Side-chain swaps in a nanobody against a bacterial DUF503 domain-containing protein

The target is a bacterial DUF503 domain-containing protein: MIIGVCTIDLYLAESGSLKSKRQILRAIKDRIQSDFNVSVSEIDHHDLWQRATLGVAIVSTDVRFANRVLNKVVDLVGKEPRAEILQWALEIR

The starting nanobody, numbered sequentially along its chain, is: DVQLVESGGGLVQPGGSLRLSCAASGDTSGILDTGWYRQAPGKQRELVATISSEGYTQYADSVKGRFTISRDNAKNTVYLQMNSLRPEDTAVYYCNALKRLGRYRAPQYWGQGTLVTVSS

Modelled complex:
């Protein structure tokens, strides 16, 4: 059993409230969960309206498959016009 | 690179005011936001206020109504006006900037800090 973990740091330039941040993040999380069988949650910067860190996890027996899925999740997030990826990291455990 | 230098700290009585300055020098292109954080002895660093390049501001609940963050684009300087100061505002105040260097590269930069002491 392997666990693929990805962290994605986001900047939300036009988010002027916690409400607007939650709406943007909900849309991103819904798109991820629609396309991929992964767990996704906000894991840091909960108090900042213009910052967020998403954690994404996948359980698999195939390292190459987990890596491919997590890279595709990053690509999907990178297409969101209301968010900018500041940095991301992927780890296989 | 960008360098951040804080100034304006000092000793002030409760109820007093101070204005902190954060001057940015070097390559200031690509700054996404600038903010003030503070750290009291034995405590974790905490957010005080941020201002984005588009002008959005956010304040910690503990300073709302007393502190105002502002920016002078011509001087590459961000200010923190601190009014109605209380002993619990005593801390080292740090300026922070988030700057985009490239795709998926956006480091944070920190100043050296300026000490604010609120004591009678």
């Amino acid at each position: 059993m392997i666990i693929g973990v990805c962290t994605i740091d986001l900047y939300l330039a036009e988010s002027g409230s916690l409400k607007s941040k939650r709406q943007i993040l909900r849309a991103i999380k819904d798109r991820i969960q629609s396309d991929f069988n992964v767990s996704v949650s906000e894991i840091d910067h909960h108090d900042l309206w213009q910052r967020a860190t998403l954690g994404v996890a996948i359980v698999s027996t195939d390292v190459r498959f987990a890596n491919r899925v997590l890279n595709k999740v990053v690509d999907l997030v990178g297409k969101e016009p209301r968010a900018e990826i500041l940095q991301w990291a992927l780890e296989i455990r | 690179d960008v360098q951040l230098v804080e100034s304006g700290g000092g000793l002030v009585q409760p109820g007093g005011s101070l204005r902190l300055s954060c001057a940015a020098s070097g390559d200031t292109s690509g700054i996404l936001d600038t903010g003030w954080y503070r750290q009291a002895p034995g405590k974790q660093r905490e957010l005080v206020a941020t201002i984005s390049s588009e002008g959005y501001t956010q304040y910690a609940d503990s300073v709302k109504g007393r502190f105002t963050i502002s920016r002078d684009n011509a001087k590459n300087t961000v200010y923190l006006q601190m009014n109605s100061l209380r002993p619990e505002d005593t801390a080292v105040y740090y300026c922070n900037a988030l700057k985009r260097l490239g795709r998926y590269r956006a480091p944070q930069y920190w100043g050296q800090g300026t000490l604010v002491t609120v004591s009678s």

Every structure and every effect on binding here is a computer prediction, not a measurement.

In the starting design, our first reference, the binder's CDR3 residue Y104 rests against target I85 and W88. Is the Y104L variant predicted to be a weaker or stronger partner for the target? Much weaker, it appears. The model finds no reliable placement for it. Leucine keeps the hydrophobic character, so the missing feature may be a flat ring to lay against W88.

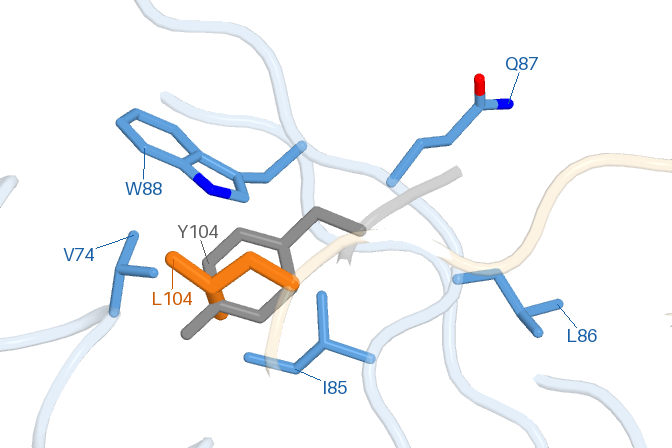
Y104L near target I85 and W88, with the old side chain gray, the new one orange and target residues blue. These views use one predicted model apiece and draw its polar contacts as dashes; the description keeps to bonds found in a majority of the models.

Binder A106 touches target L86, and their backbones share a hydrogen bond. Is predicted binding lost with A106V? Yes, it declines sharply, and no dependable complex emerges. Valine could make the same backbone bond, but its branched side chain may be too bulky where the two chains run so close.

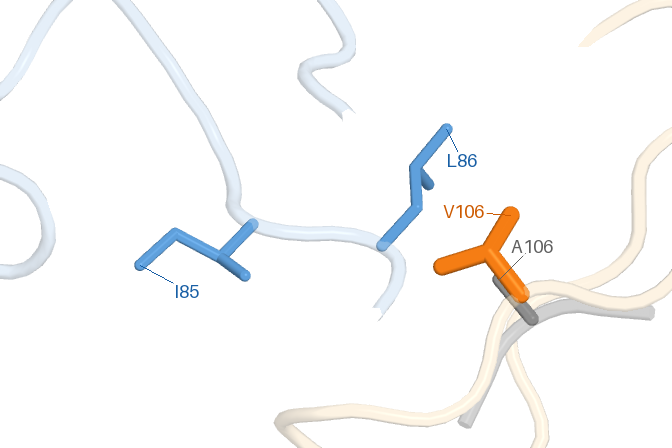
A106V, overlaid on the reference, beside target I85 and L86.

In CDR2, binder Q58 hydrogen-bonds to the backbone of target D47 and W49 and lies against L48 and W49. Is the Q58K variant likely to gain or lose affinity? Likely to lose a great deal. Its position on the target becomes uncertain. Glutamine's amide both donates and accepts hydrogen bonds, whereas lysine only donates, which probably suits this target loop poorly.

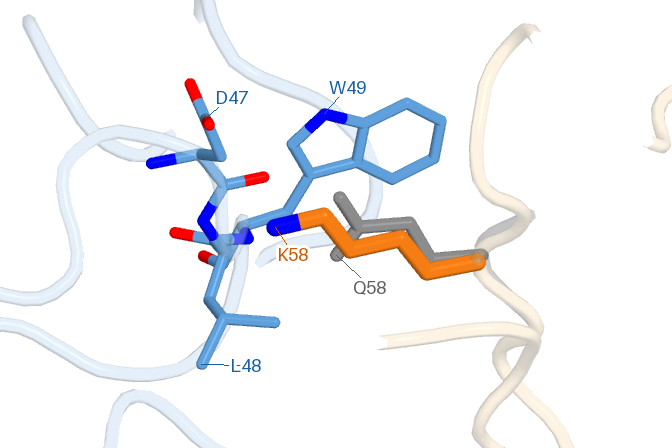
Q58K, overlaid on the reference, with target D47, L48 and W49.

Binder L32, in CDR1, touches target Y11 and bonds to it through its own backbone, while binder Y56, in CDR2, meets target E14 and G16. What's the likely effect of L32R with Y56Q? Likely a large loss in binding. There is no trustworthy structure to inspect. Both swaps make a packing residue more polar, and either could be responsible.

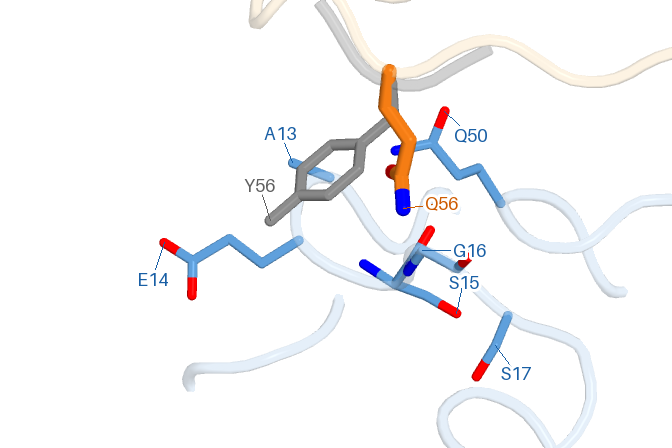
Y56Q, overlaid on the reference, near target E14, G16 and Q50.

In CDR3, binder R100 forms a salt bridge with target E84, and binder R105 pairs backbones with target L86. Do R100K and R105W together make a weaker or stronger predicted partner? Weaker, it appears. The model is unsure how this variant sits. Lysine keeps the charge but lacks arginine's reach, and tryptophan adds bulk while removing a charge; this step cannot separate those effects.

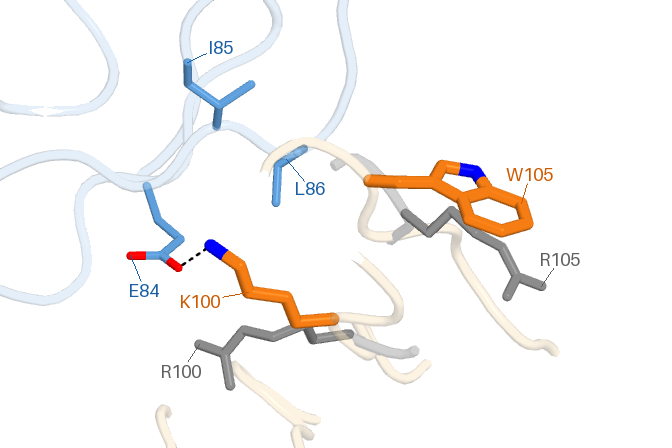
R100K and R105W beside target E84, I85 and L86.

Binder Y56 still lies against target E14 and G16 in the reference. Is modelled binding lost with Y56D alone? Yes, it falls steeply, leaving no clear arrangement of the two proteins. Aspartate gives up the ring's broad surface and would put a negative charge near E14, a plausible double penalty.

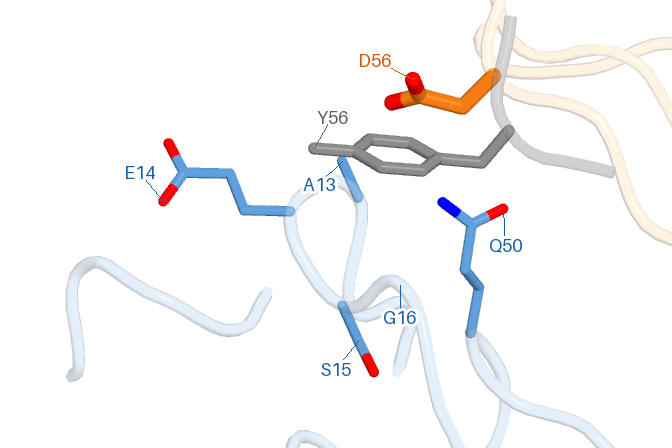
Y56D near target A13 through G16 and Q50.

The next step combines Y56L, at that same contact with target E14 and G16, and Y104H, where the binder's tyrosine meets target I85 and W88. Should we expect affinity to rise or fall? It is likely to rise, and this variant becomes the reference.

Binder L56 now leans on target W49 and Q50. Binder H104 keeps both of tyrosine's contacts and adds a hydrogen bond to W88, consistent with a preference for a ring there. Elsewhere, target R51 gains a salt bridge from binder D33 and hydrogen bonds from binder N96 and Q108. The smaller side chains may let the interface settle differently, though neither swap can take sole credit.

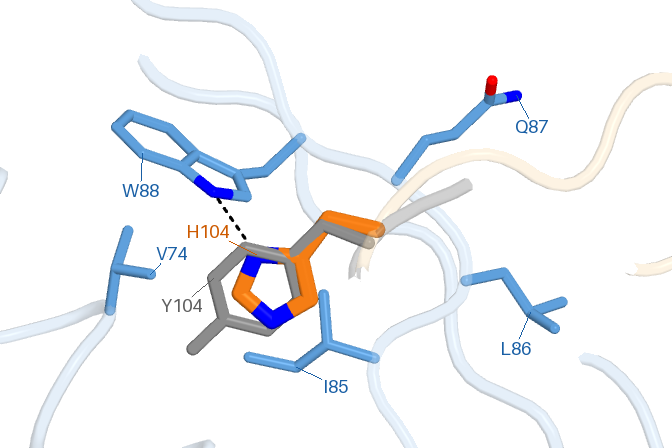
Y104H with target V74 and I85 through W88.

Binder Q58 still holds the backbone of target D47 and W49, and binder N96 now bonds to target R51. What's the likely effect of Q58M plus N96T? Likely a severe loss in binding. No convincing complex is found. Methionine cannot reproduce glutamine's amide bonds, and threonine may fall short of R51, so two polar contacts are at risk together.

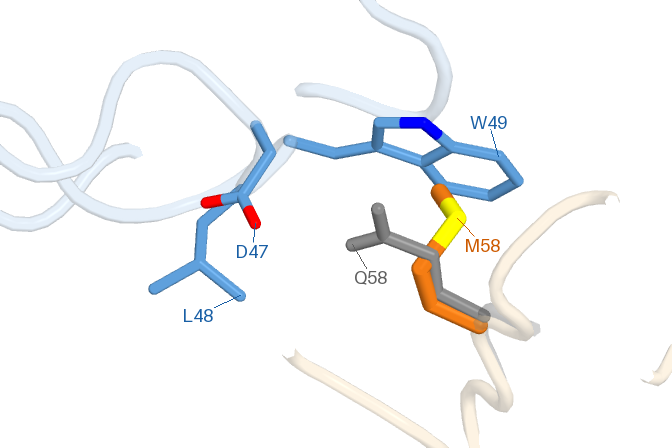
Q58M, overlaid on the reference, beside target D47, L48 and W49.

R100S and R105G replace the binder arginines that meet target E84 and the L86 backbone, respectively. Is this variant modelled as a weaker or stronger partner? Far weaker, it appears. It cannot be placed with any assurance. Serine cannot form the salt bridge, and glycine may loosen the paired stretch of CDR3; either or both could matter.

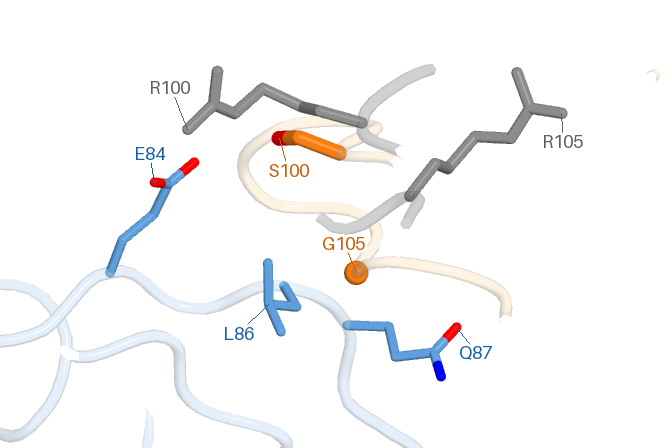
R100S and R105G, overlaid on the reference, with target E84, L86 and Q87.

Binder R100 pairs with target E84, while binder H104 touches target I85 and hydrogen-bonds to W88. Is predicted binding lost with R100Y and H104Y? Yes, by a wide margin, and the new contacts are uncertain. Tyrosine at 104 was compatible with the starting interface, which casts suspicion on the lost charge at 100, but giving up histidine's bond may also cost something.

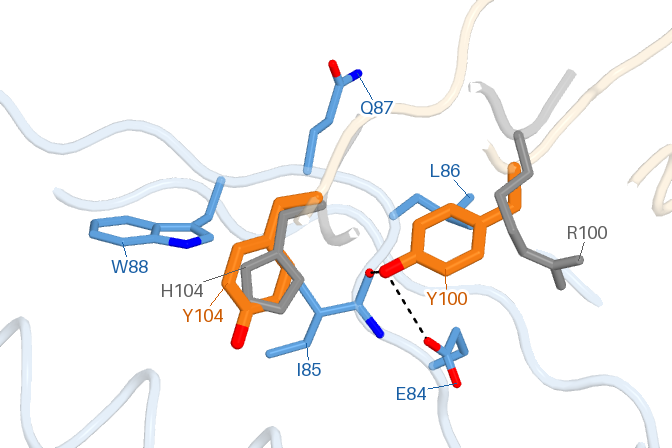
H104Y and R100Y along target E84 through W88.

Binder Q108, in CDR3, hydrogen-bonds to target R51. Is the Q108D variant likely to gain or lose affinity? Likely to gain, so D108 joins L56 and H104 in the reference. Aspartate makes a salt bridge with R51, while binder D33 and N96 lose their links to that arginine. One well-placed charged partner seems to serve better than the earlier, more scattered arrangement.

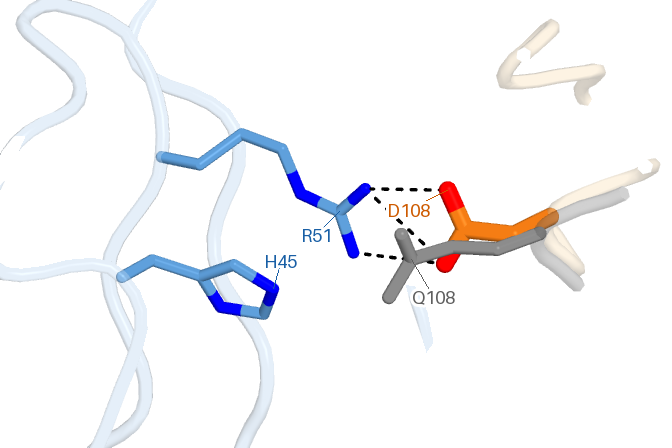
Q108D beside target H45 and R51.

Binder R105 engages target L86 through a bond between their backbones. What's the likely effect of R105L? Likely a large loss in binding, with no settled placement on the target. The contacts don't explain this, since leucine offers the same backbone groups. Arginine may contribute through loop shape or overall charge.

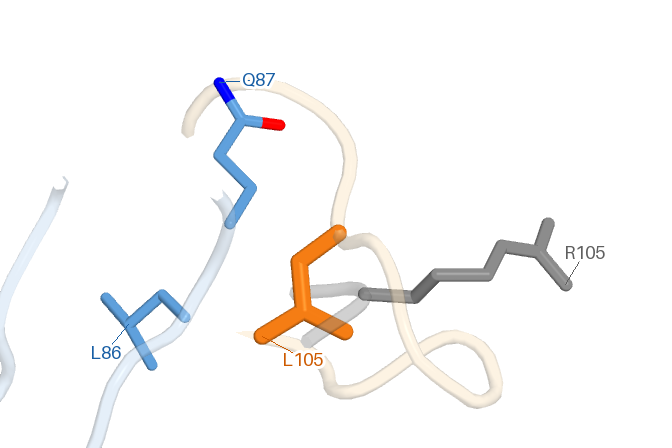
R105L next to target L86 and Q87.

Binder S53, in CDR2, has no lasting contact with the target, and binder R105 has its backbone bond to target L86. Do S53I and R105G give a weaker or stronger predicted partner? Much weaker, it appears. I53 still makes no consistent contact, and G105 only grazes target Q87. Next door, binder H104 loses its hold on target I85 and W88, including the hydrogen bond. This suggests that R105 helps position its neighbor, although a contribution from S53I cannot be excluded.

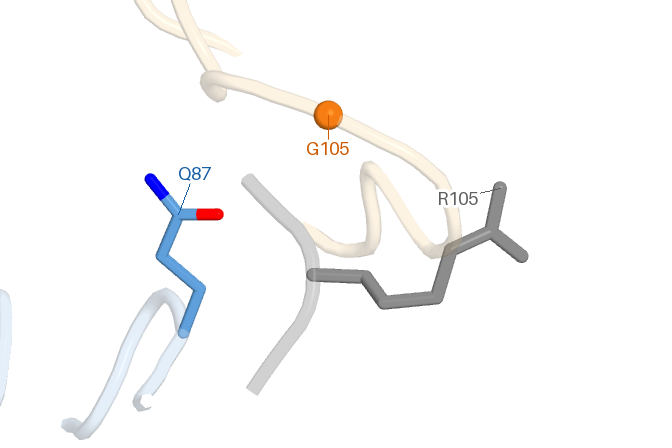
R105G near target Q87, with the reference binder overlaid on the variant's pose.

Binder Q58 grips the target loop from D47 to W49, and binder L98, in CDR3, nestles among target Y11, R51 and L86. Is computed binding lost with Q58Y and L98F? Yes, it drops heavily, and the model offers no reliable complex. Tyrosine removes the amide at 58, while phenylalanine may overfill the space at 98. Their separate costs are unknown.

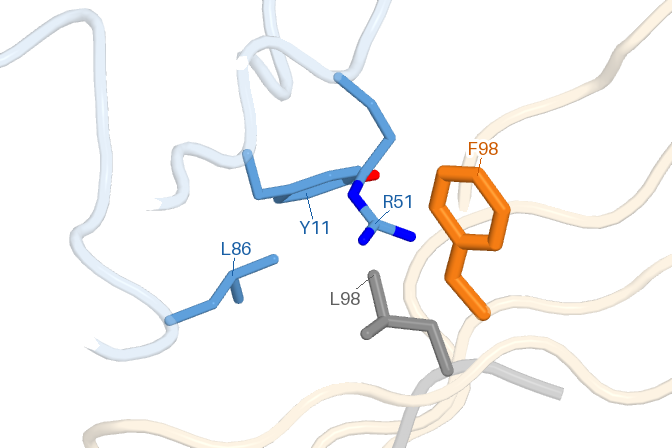
L98F among target Y11, R51 and L86.

Binder L32 lies against target Y11 and hydrogen-bonds to it from the backbone. Would L32F be expected to raise or lower affinity? To lower it greatly. The variant has no well-defined position on the target. Both residues are hydrophobic, so the ring's size or rigid shape is the likelier difficulty.

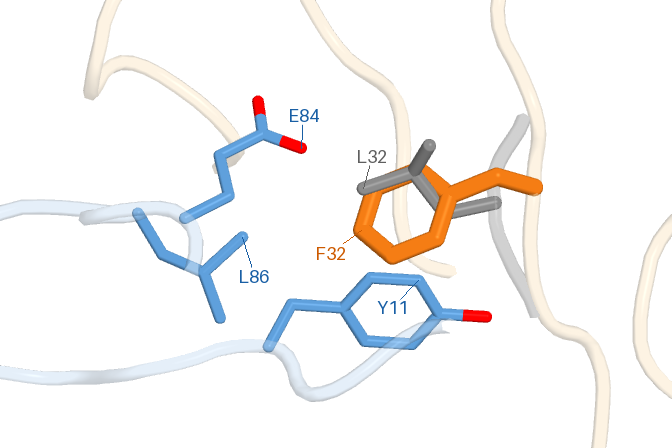
L32F, overlaid on the reference, with target Y11, E84 and L86.

Binder D33, in CDR1, now only brushes target Y11, and binder E54, in CDR2, has no regular partner. What's the likely effect of D33L with E54L? Likely a gain in binding, and both swaps enter the reference.

L33 lies against target R51 and L54 against target A13. Binder framework residue L47 also gains contact with target D47, and binder L56 with target E14. Trading two underused charges for nonpolar surface probably makes this face easier to bury. E54 also sat near the like-charged target E14 in the starting design, so repulsion may be eased. The gain belongs to the pair.

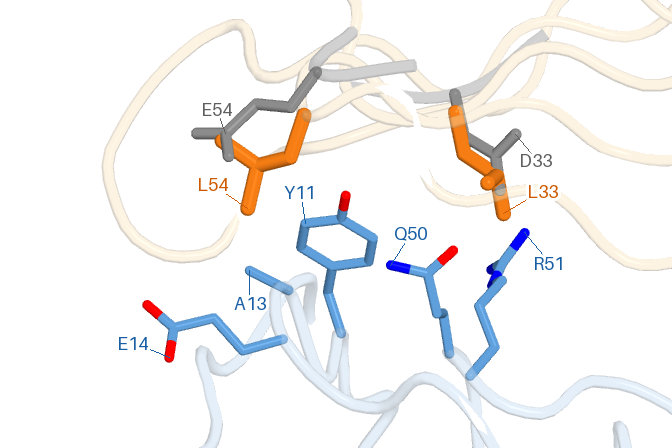
D33L and E54L with target Y11, A13, E14, Q50 and R51.

Binder L56 now touches target E14 and Q50, while binder Q58 keeps its bonds to the target backbone at D47 and W49. Is a variant with L56Y and Q58Y predicted to be a weaker or stronger partner? Far weaker, it appears. Its contacts cannot be read reliably. The starting design accommodated Y56, and every variant lacking Q58 has fared badly, so Q58Y is the stronger suspect, though it is not tested alone.

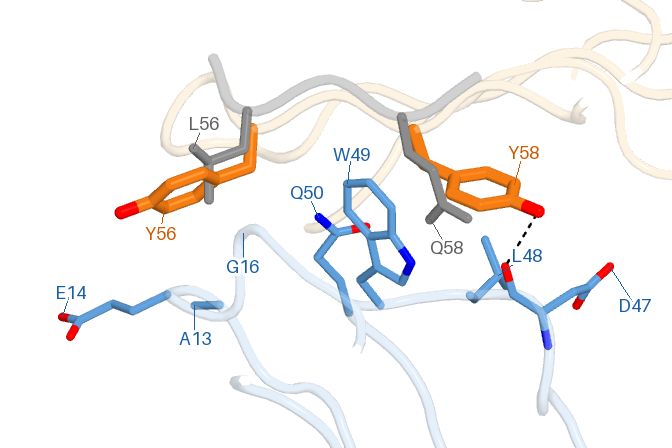
L56Y and Q58Y near target E14, G16 and D47 through Q50.

Binder L32 retains its packing and backbone bond with target Y11, and binder T50, in CDR2, just reaches target L48. Is predicted binding lost with L32Q and T50I? Yes, it declines greatly. Q32 still touches and hydrogen-bonds to Y11, and I50 remains at the fringe of L48. Binder L33 and R105 gain contacts with target Y11 and Q87, respectively, but binder L47, L56 and H104 lose theirs with target D47, E14 and I85. The binder may have shifted into a poorer fit; the contacts at the swapped positions alone don't explain the loss.

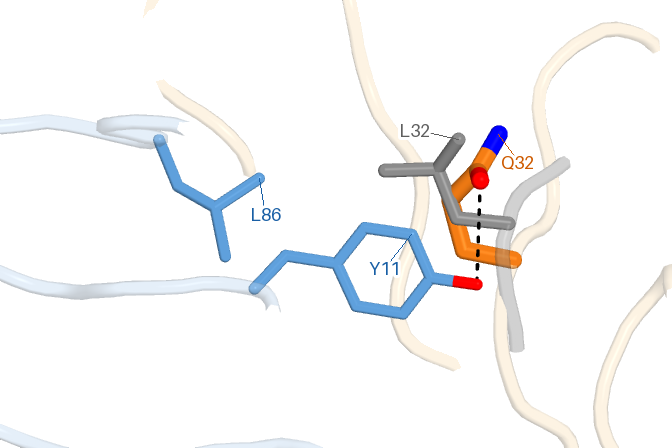
L32Q beside target Y11 and L86.

Binder S52, in CDR2, lightly touches target Y11 and Q50, and binder D108 forms the salt bridge with target R51. Is a variant with S52K and D108V likely to gain or lose affinity? Likely to lose a great deal. No credible placement results. Valine removes the charge that helped at 108, and a long lysine may not fit where serine did, so either swap could account for it.

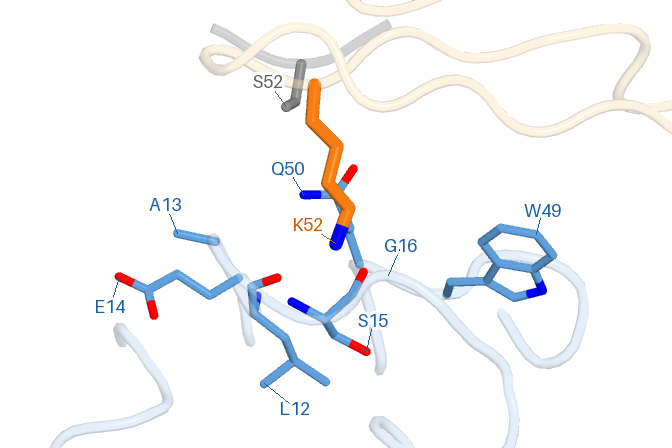
S52K, overlaid on the reference, near target L12 through G16, W49 and Q50.

The best design overall carries D33L, E54L, Y56L, Y104H and Q108D. It has a confidently modelled interface and is predicted to bind far better than the starting nanobody.

Its sequence is: DVQLVESGGGLVQPGGSLRLSCAASGDTSGILLTGWYRQAPGKQRELVATISSLGLTQYADSVKGRFTISRDNAKNTVYLQMNSLRPEDTAVYYCNALKRLGRHRAPDYWGQGTLVTVSS

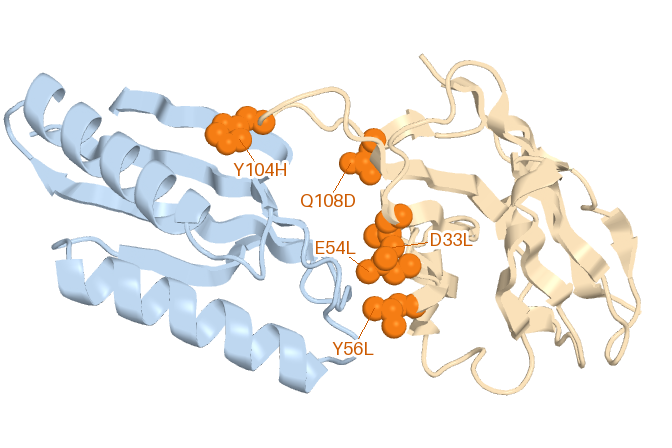
The whole final complex, with the target pale blue, the binder pale orange and side chains that differ from the start as orange spheres.

The predictions favor a binder whose CDR3 pairs its backbone with target L86, using arginine at 105 and a small alanine at 106. Beside them, histidine at 104 supplies a ring and a hydrogen bond for target W88. Two charge pairs support this arrangement, binder R100 with target E84 and binder D108 with target R51, while the amide of binder Q58 holds the target backbone at D47 and W49.

Around these polar contacts, the favored surface is made of leucines: binder L32 and L98 at target Y11, L33 at R51, L47 at D47 and L48, and L54 and L56 by A13, E14 and Q50. The evidence for L33, L54, L56 and H104 comes from paired swaps. The predictions argue against extra bulk at binder positions 32 and 106, and possibly 98, as well as aspartate at 56, leucine at 104, replacing Q58 or R105, and giving up either salt bridge.